Q: A phenylalanine sits on a helix at the binding site of our target, the bleomycin resistance protein from Paenibacillus. The binder is a nanobody.

Target sequence: MGFQCQVPILPVLSMDDSLAFYRDILGFDVAWVWNDNGYAAVKCGGVEFHLDVQESITTYRAHSYLFVEDVEEIHAVYKSKGVDIVQEIEQKPWGVKEFTIRELNGHRFRIAQQV

Starting nanobody: QVQLVESGGGLVQAGGSLRLSCAASGFTLDVLGLAWYRQAPGKQRELVAAIHGGGSTYYADFVKGRFTISRGNAKNTVYLQMNSLSVEDTAVYYCATTALDEGDRLRRYWGQGTQVTVSS

Modelled complex:
């Protein structure tokens, strides 16, 4: 199997709010916006998400790992900005140090560093 | 059902201040963010400020430090303190939120709006 990358598509309720949050709070770059502000891509390093405007979000809420070089640094930045940390930073028995955030549409990211 | 009620709009002279309020019911604010939008006559509605879960805030570039979004002690109220108002700030201001309804469905809810008019 020759898969080259993965780009999760996240349902969002407002493109204006979501782009502002991902760009100004989470530190992503806005790569492009398309379909009359209905679909967009955000990127940070090797990570990309697509944001897809929906009228409502039912049961699907993403839960993904994002691996970083320095989890303590990212934790300090996100905490200082008031990001919703739903699980505080902790070393796990499977060899990562991580914390979990919840973004404005209810999706969760585990920000982790292998240790 | 989620309901949003704005208040605090009115007529003010340039350089003056107003405090807008948004009262939300039918959900808990500690899960969801709130935003203020505005729409001037003949213009598109634009995001002014937002406060999210965890307390993070966003301000549009045109705010230039003049406005402050904050939550009240009873997490169902959000304020927009607007200082140093100019005629360019004249608009209907809308409160918006993302909230879970009783069906465990996230939705975008809008208030009816409150008029802010800045006279020179």
């Amino acid at each position: 199997m020759g898969f080259q990358c993965q780009v999760p598509i996240l349902p969002v309720l407002s493109m204006d709010d979501s782009l502002a949050f991902y760009r100004d709070i989470l530190g992503f770059d806005v790569a492009w916006v398309w379909n009359d502000n209905g679909y967009a891509a955000v990127k940070c390093g090797g990570v990309e998400f697509h944001l897809d405007v929906q009228e409502s979000i039912t049961t699907y809420r993403a839960h993904s790992y994002l691996f970083v070089e320095d989890v303590e640094e990212i934790h300090a930045v996100y905490k200082s900005k008031g990001v919703d940390i739903v699980q505080e930073i902790e070393q796990k028995p499977w060899g990562v140090k991580e914390f979990t955030i919840r973004e404005l549409n209810g999706h969760r990211f585990r920000i982790a560093q292998q240790v | 059902q989620v309901q949003l009620v704005e208040s605090g709009g009115g007529l003010v002279q340039a350089g003056g201040s107003l405090r807008l309020s948004c009262a939300a019911s039918g959900f808990t604010l500690d899960v969801l963010g709130l935003a203020w939008y505005r729409q001037a006559p003949g213009k598109q509605r634009e995001l002014v400020a937002a406060i999210h879960g965890g307390g993070s805030t966003y301000y549009a570039d045109f705010v230039k430090g003049r406005f402050t979004i904050s939550r009240g002690n009873a997490k169902n109220t959000v304020y927009l303190q607007m200082n140093s108002l100019s005629v360019e700030d004249t608009a209907v201001y809308y409160c918006a939120t993302t909230a879970l309804d009783e069906g465990d469905r996230l939705r975008r809810y809008w208030g009816q709006g409150t008029q802010v008019t800045v006279s020179s």

How should I read the comparisons?

A: Every structure and binding effect here is predicted by computer, and none is measured in a laboratory. Each step is compared with the parent sequence, meaning the best design so far. Residues are numbered sequentially along each chain, without an antibody numbering scheme.

Q: The binder's G53, in CDR2, only grazes target D84. What does G53S do?

A: It ranks better and becomes the parent sequence. The serine hydrogen-bonds to D84, and the binder's framework Y37 gains a hydrogen bond to target D17. A small hydroxyl probably suits the nearby carboxylate, to which glycine offers no side chain.

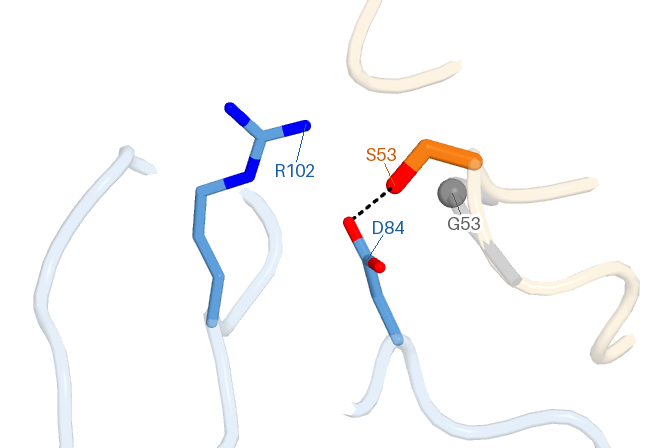
G53S with target D84 and R102, showing the old residue in gray, the new side chain in orange and the target's residues in blue. In every panel, a dashed line is a polar contact in that particular model; a bond that most other predictions lack is treated as absent in the text.

Q: In CDR1, D30 forms a salt bridge with target R102. How does D30W fare?

A: It scores far below the parent sequence, so D30 stays. The tryptophan finds no lasting contact with the target. The likely cost is a lost charge pair, with nothing gained from the large ring.

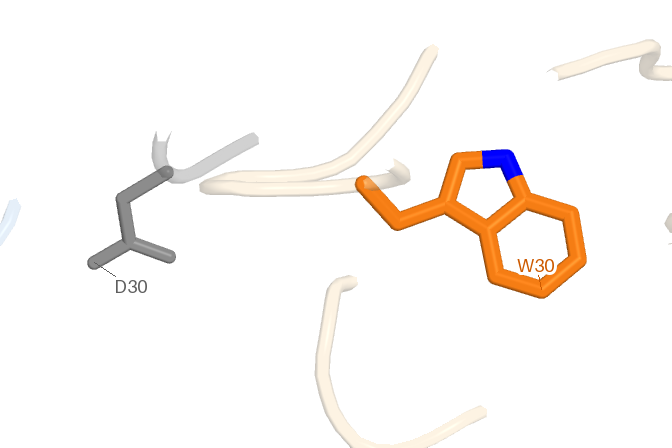
D30W, with the old binder laid onto the new pose.

Q: What about T57L in CDR2, where the threonine brushes target I25?

A: Predicted binding is essentially unchanged, and the threonine is kept. Leucine makes the same glancing contact, which suggests the position is too peripheral for extra hydrophobic surface to matter.

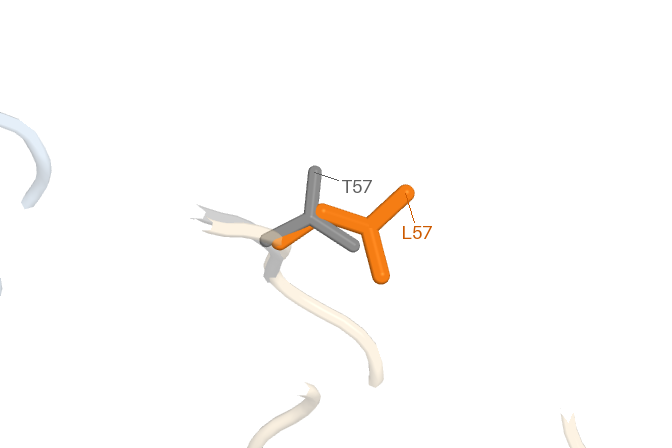
The binder's T57L replacement in close-up.

Q: Next door, the binder's S56 rests against target I25 and G82, and its backbone hydrogen-bonds to that of G82. What happens with S56I?

A: The variant ranks far lower and is dropped. It has no reliable predicted placement on the target, so there are no new contacts to read. A bulky, branched side chain may not fit where the two backbones come so close.

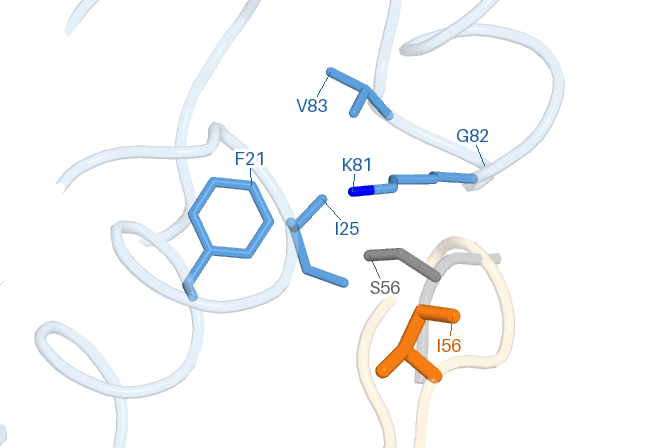
S56I with target F21, I25, K81, G82 and V83.

Q: In CDR3, R107 lies against the target's own S56. And R107L?

A: Predicted binding is greatly reduced, so the arginine remains. The modelled complex is too uncertain to interpret. The position may need a long or polar side chain, but the old contact alone doesn't explain so large a loss.

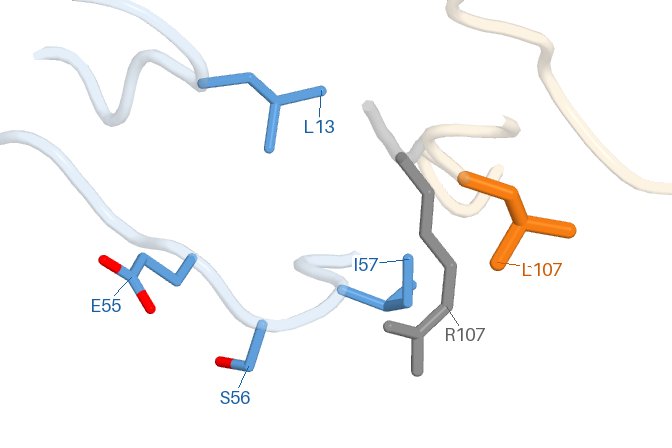
R107L with target L13, E55, S56 and I57.

Q: L32 in CDR1 nestles against target R102 and L104. How does L32W compare?

A: It ranks far worse, and the leucine stays. Despite its size, tryptophan holds no steady contact with the target. The space that accommodates leucine probably cannot take a rigid double ring.

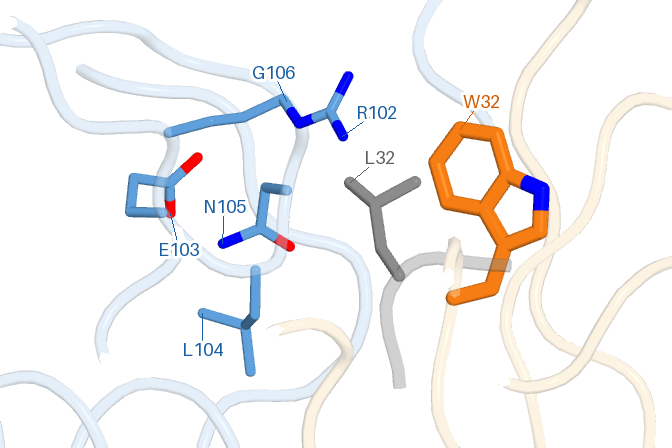
L32W beside the target stretch from R102 to G106.

Q: Suppose the binder's S56, against target I25 and G82, becomes alanine instead. What does S56A give?

A: This replacement scores above the parent sequence and is carried forward with S53. Alanine keeps the same packing and the backbone hydrogen bond to G82, so the contacts don't explain the gain. Plausibly, a plain methyl group suits the nonpolar I25 better than a hydroxyl does.

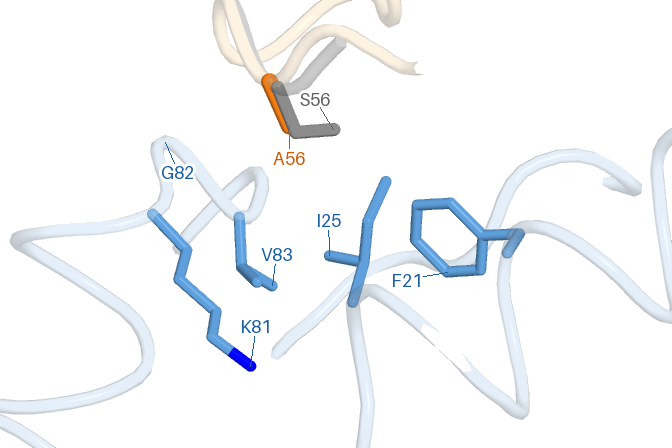
S56A with target F21, I25, K81, G82 and V83.

Q: The next step combines H52Y, A56G and R105I. In CDR2, H52 lies on target F21 and L104, and A56 on target I25 and G82. In CDR3, R105 hydrogen-bonds to target S56 and packs along target S56, I57 and T58. What is the result?

A: The combination ranks higher, and all three enter the parent sequence. Y52 reaches I25 as well as F21 and L104. G56 keeps only the backbone bond to G82, and I105 just skims I57. Elsewhere, binder D104 gains a salt bridge and a backbone hydrogen bond with target R61, while binder L47 loses target D17. Fuller coverage of the hydrophobic patch may help, but this step alone cannot assign credit.

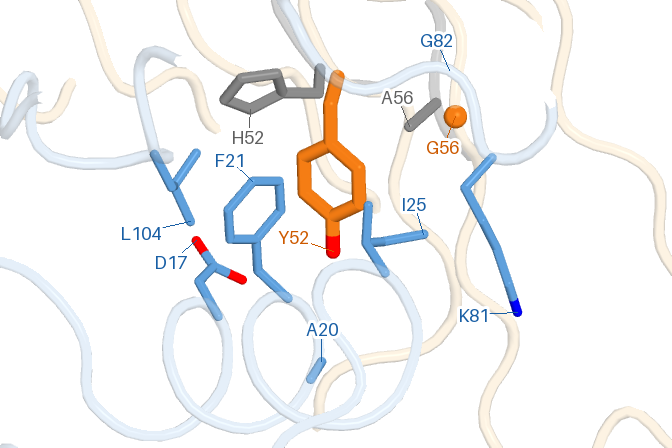
H52Y and A56G among target residues including F21, I25, G82 and L104.

Q: Y58 in CDR2 lies against A20 and D24 on the target's helical surface. How does Y58V do?

A: Predicted binding is reduced, so the tyrosine is retained. Valine touches A20 and I25 but no longer D24. The broad ring probably covers this surface better than a short, branched side chain can.

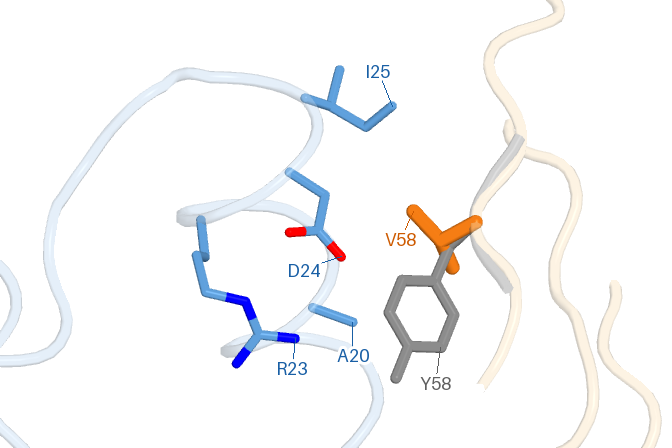
Y58V with target A20, R23, D24 and I25.

Q: The binder's Y52 now meets target F21, I25 and L104. What if Y52H restores the histidine alone?

A: That ranks worse, and Y52 stays. Histidine holds only F21, although binder L47 regains target D17. This isolates one of the three combined replacements: in this background tyrosine is preferred, probably because the smaller, more polar histidine covers the hydrophobic patch less well.

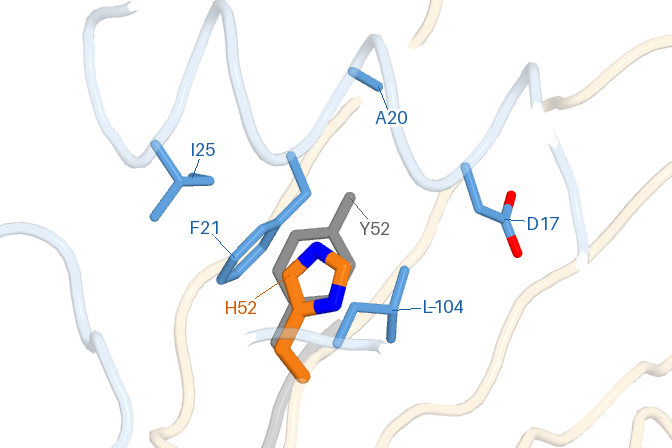
Y52H with target D17, A20, F21, I25 and L104.

Q: D104 in CDR3 has that salt bridge and backbone hydrogen bond with target R61. What follows from D104N?

A: It scores about level with the parent sequence, which keeps its aspartate. Asparagine preserves the backbone bond and trades the salt bridge for a hydrogen bond, while binder L47 slips off target D16. A neutral polar partner seems to be enough for R61.

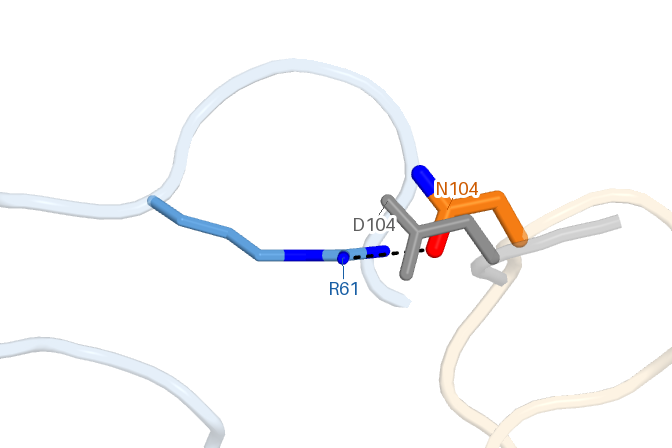
D104N beside target R61.

Q: Also in CDR3, T98 lightly touches target L13, D17 and L104. Where does T98I rank?

A: Lower, so it is not kept. Isoleucine does pack against target L104, but binder D104 loses both its links to target R61, and binder L47 loses target D16. The added bulk may shift the loop, gaining a local contact at the expense of others.

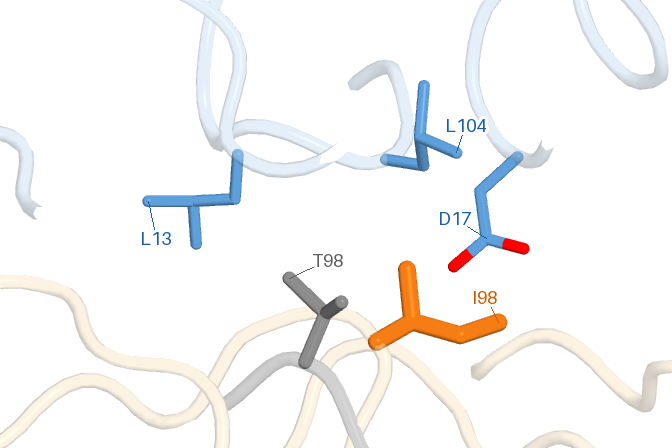
T98I with target L13, D17 and L104.

Q: Take Y52H, G56A and R108Q together. Binder Y52 covers target F21, I25 and L104, and binder G56 bonds to the backbone of target G82. R108 in CDR3 rests on target S14 and forms a salt bridge with target D17. What happens?

A: The trio scores below the parent sequence, and none is adopted. H52 hydrogen-bonds to D17 and touches F21 and L104, A56 adds packing on I25 and G82, and Q108 only grazes target L13 and S14. In the framework, Y37 loses its hold on D17 while L47 gains contact there. The missing salt bridge may contribute, but Y52H is already unfavorable alone, so the blame cannot be pinned on R108Q.

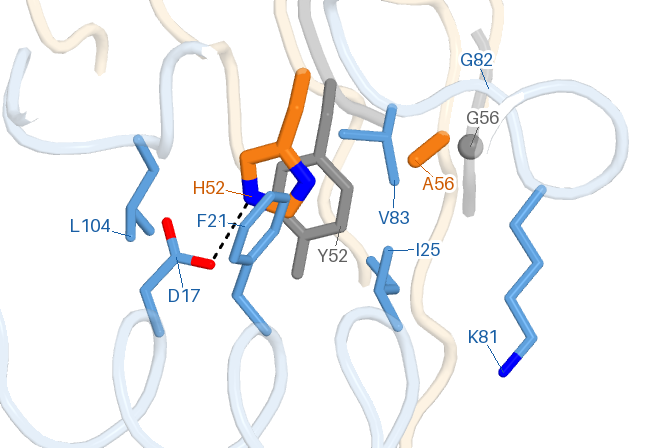
Y52H and G56A among target residues including D17, F21, I25, G82 and L104.

Q: What about D30R, L32V and G56D at once? Binder D30 pairs with target R102, binder L32 lies on target R102, L104 and N105, and binder G56 has its backbone bond to target G82.

A: Predicted binding is sharply reduced, and the parent sequence stands. No dependable arrangement of the complex emerges. Arginine could repel R102, valine could fall short of leucine's contacts, and aspartate could crowd the backbone pairing, but their effects cannot be separated.

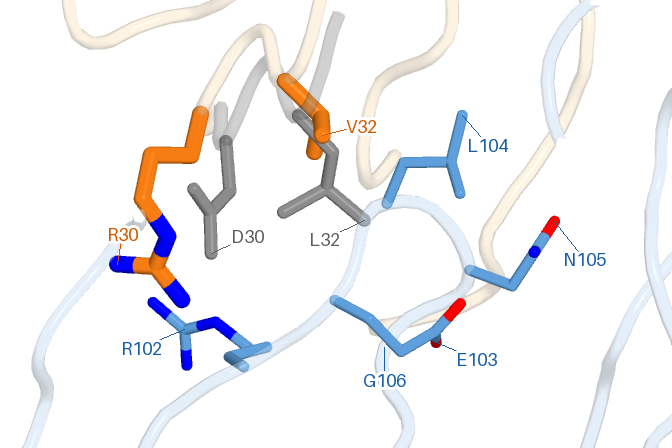
L32V and D30R beside target residues R102 to G106.

Q: And L32F alone, replacing the binder leucine that lies on target R102, L104 and N105?

A: It ranks worse and is set aside. Phenylalanine keeps R102 and L104 but meets target G106 in place of N105. Together with the tryptophan result, this suggests that leucine's size and shape fit here better than an aromatic ring.

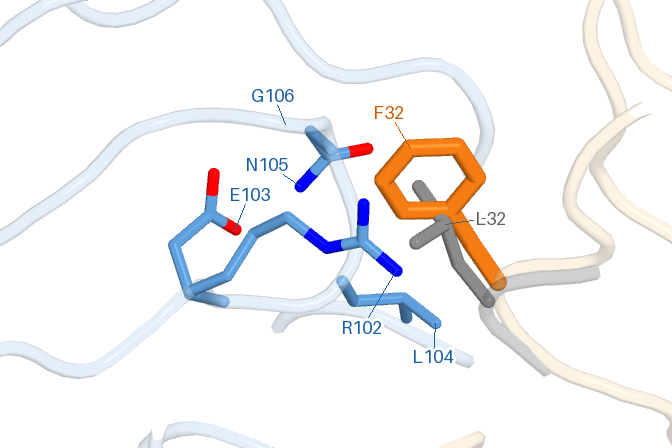
L32F with target R102, E103, L104, N105 and G106.

Q: Y52F removes the hydroxyl from the binder ring that sits on target F21, I25 and L104. What does that do?

A: Predicted binding is improved, and F52 joins the parent sequence. It touches the same residues, so the contacts alone don't account for the difference. The patch probably favors a wholly nonpolar ring, with no hydroxyl to pull away from water.

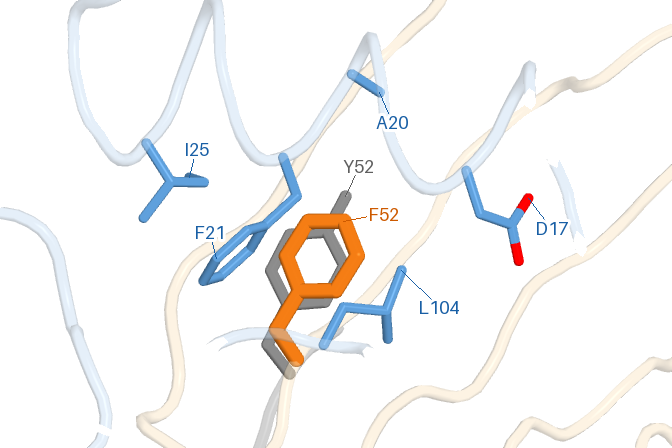
Y52F with target D17, A20, F21, I25 and L104.

Q: Which design ranks highest overall?

A: The one carrying H52F, G53S, S56G and R105I. It scores far above the starting nanobody, and its interface is predicted with confidence.

Its sequence: QVQLVESGGGLVQAGGSLRLSCAASGFTLDVLGLAWYRQAPGKQRELVAAIFSGGGTYYADFVKGRFTISRGNAKNTVYLQMNSLSVEDTAVYYCATTALDEGDILRRYWGQGTQVTVSS

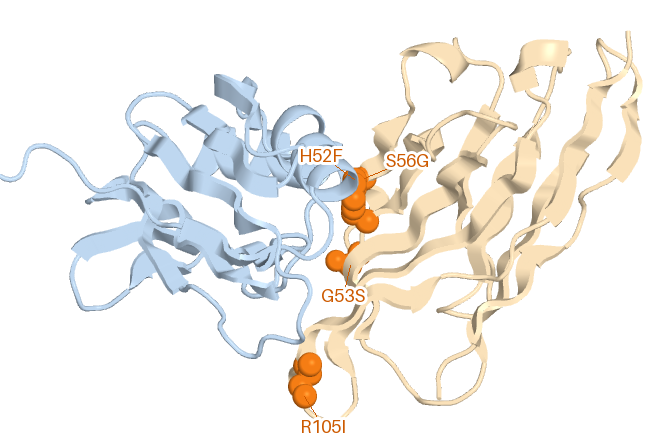
The whole final complex, with the target in pale blue, the binder in pale orange and the side chains that differ from the start as orange spheres.

Q: So what does this target want from a binder?

A: In CDR2, the predictions favor a nonpolar ring at 52 over target F21, I25 and L104, with phenylalanine ahead of tyrosine and tyrosine ahead of histidine. They also favor serine at 53 for target D84, tyrosine at 58 across target A20 and D24, and a very small residue at 56, where the backbone pairs with target G82.

In CDR1, they favor aspartate at 30 for target R102 and leucine at 32 against target R102 and L104. In CDR3, they favor keeping T98 and R107, while binder position 104 accepts aspartate or asparagine opposite target R61. The best design also holds target D17 through binder Y37 and R108, though neither is varied alone.

The replacements to avoid, by these predictions, are tryptophan at 30, aromatic rings at 32, isoleucine at 56 or 98, valine at 58 and leucine at 107. Extra hydrophobic character appears to pay only where the target offers both a nonpolar surface and the room to reach it.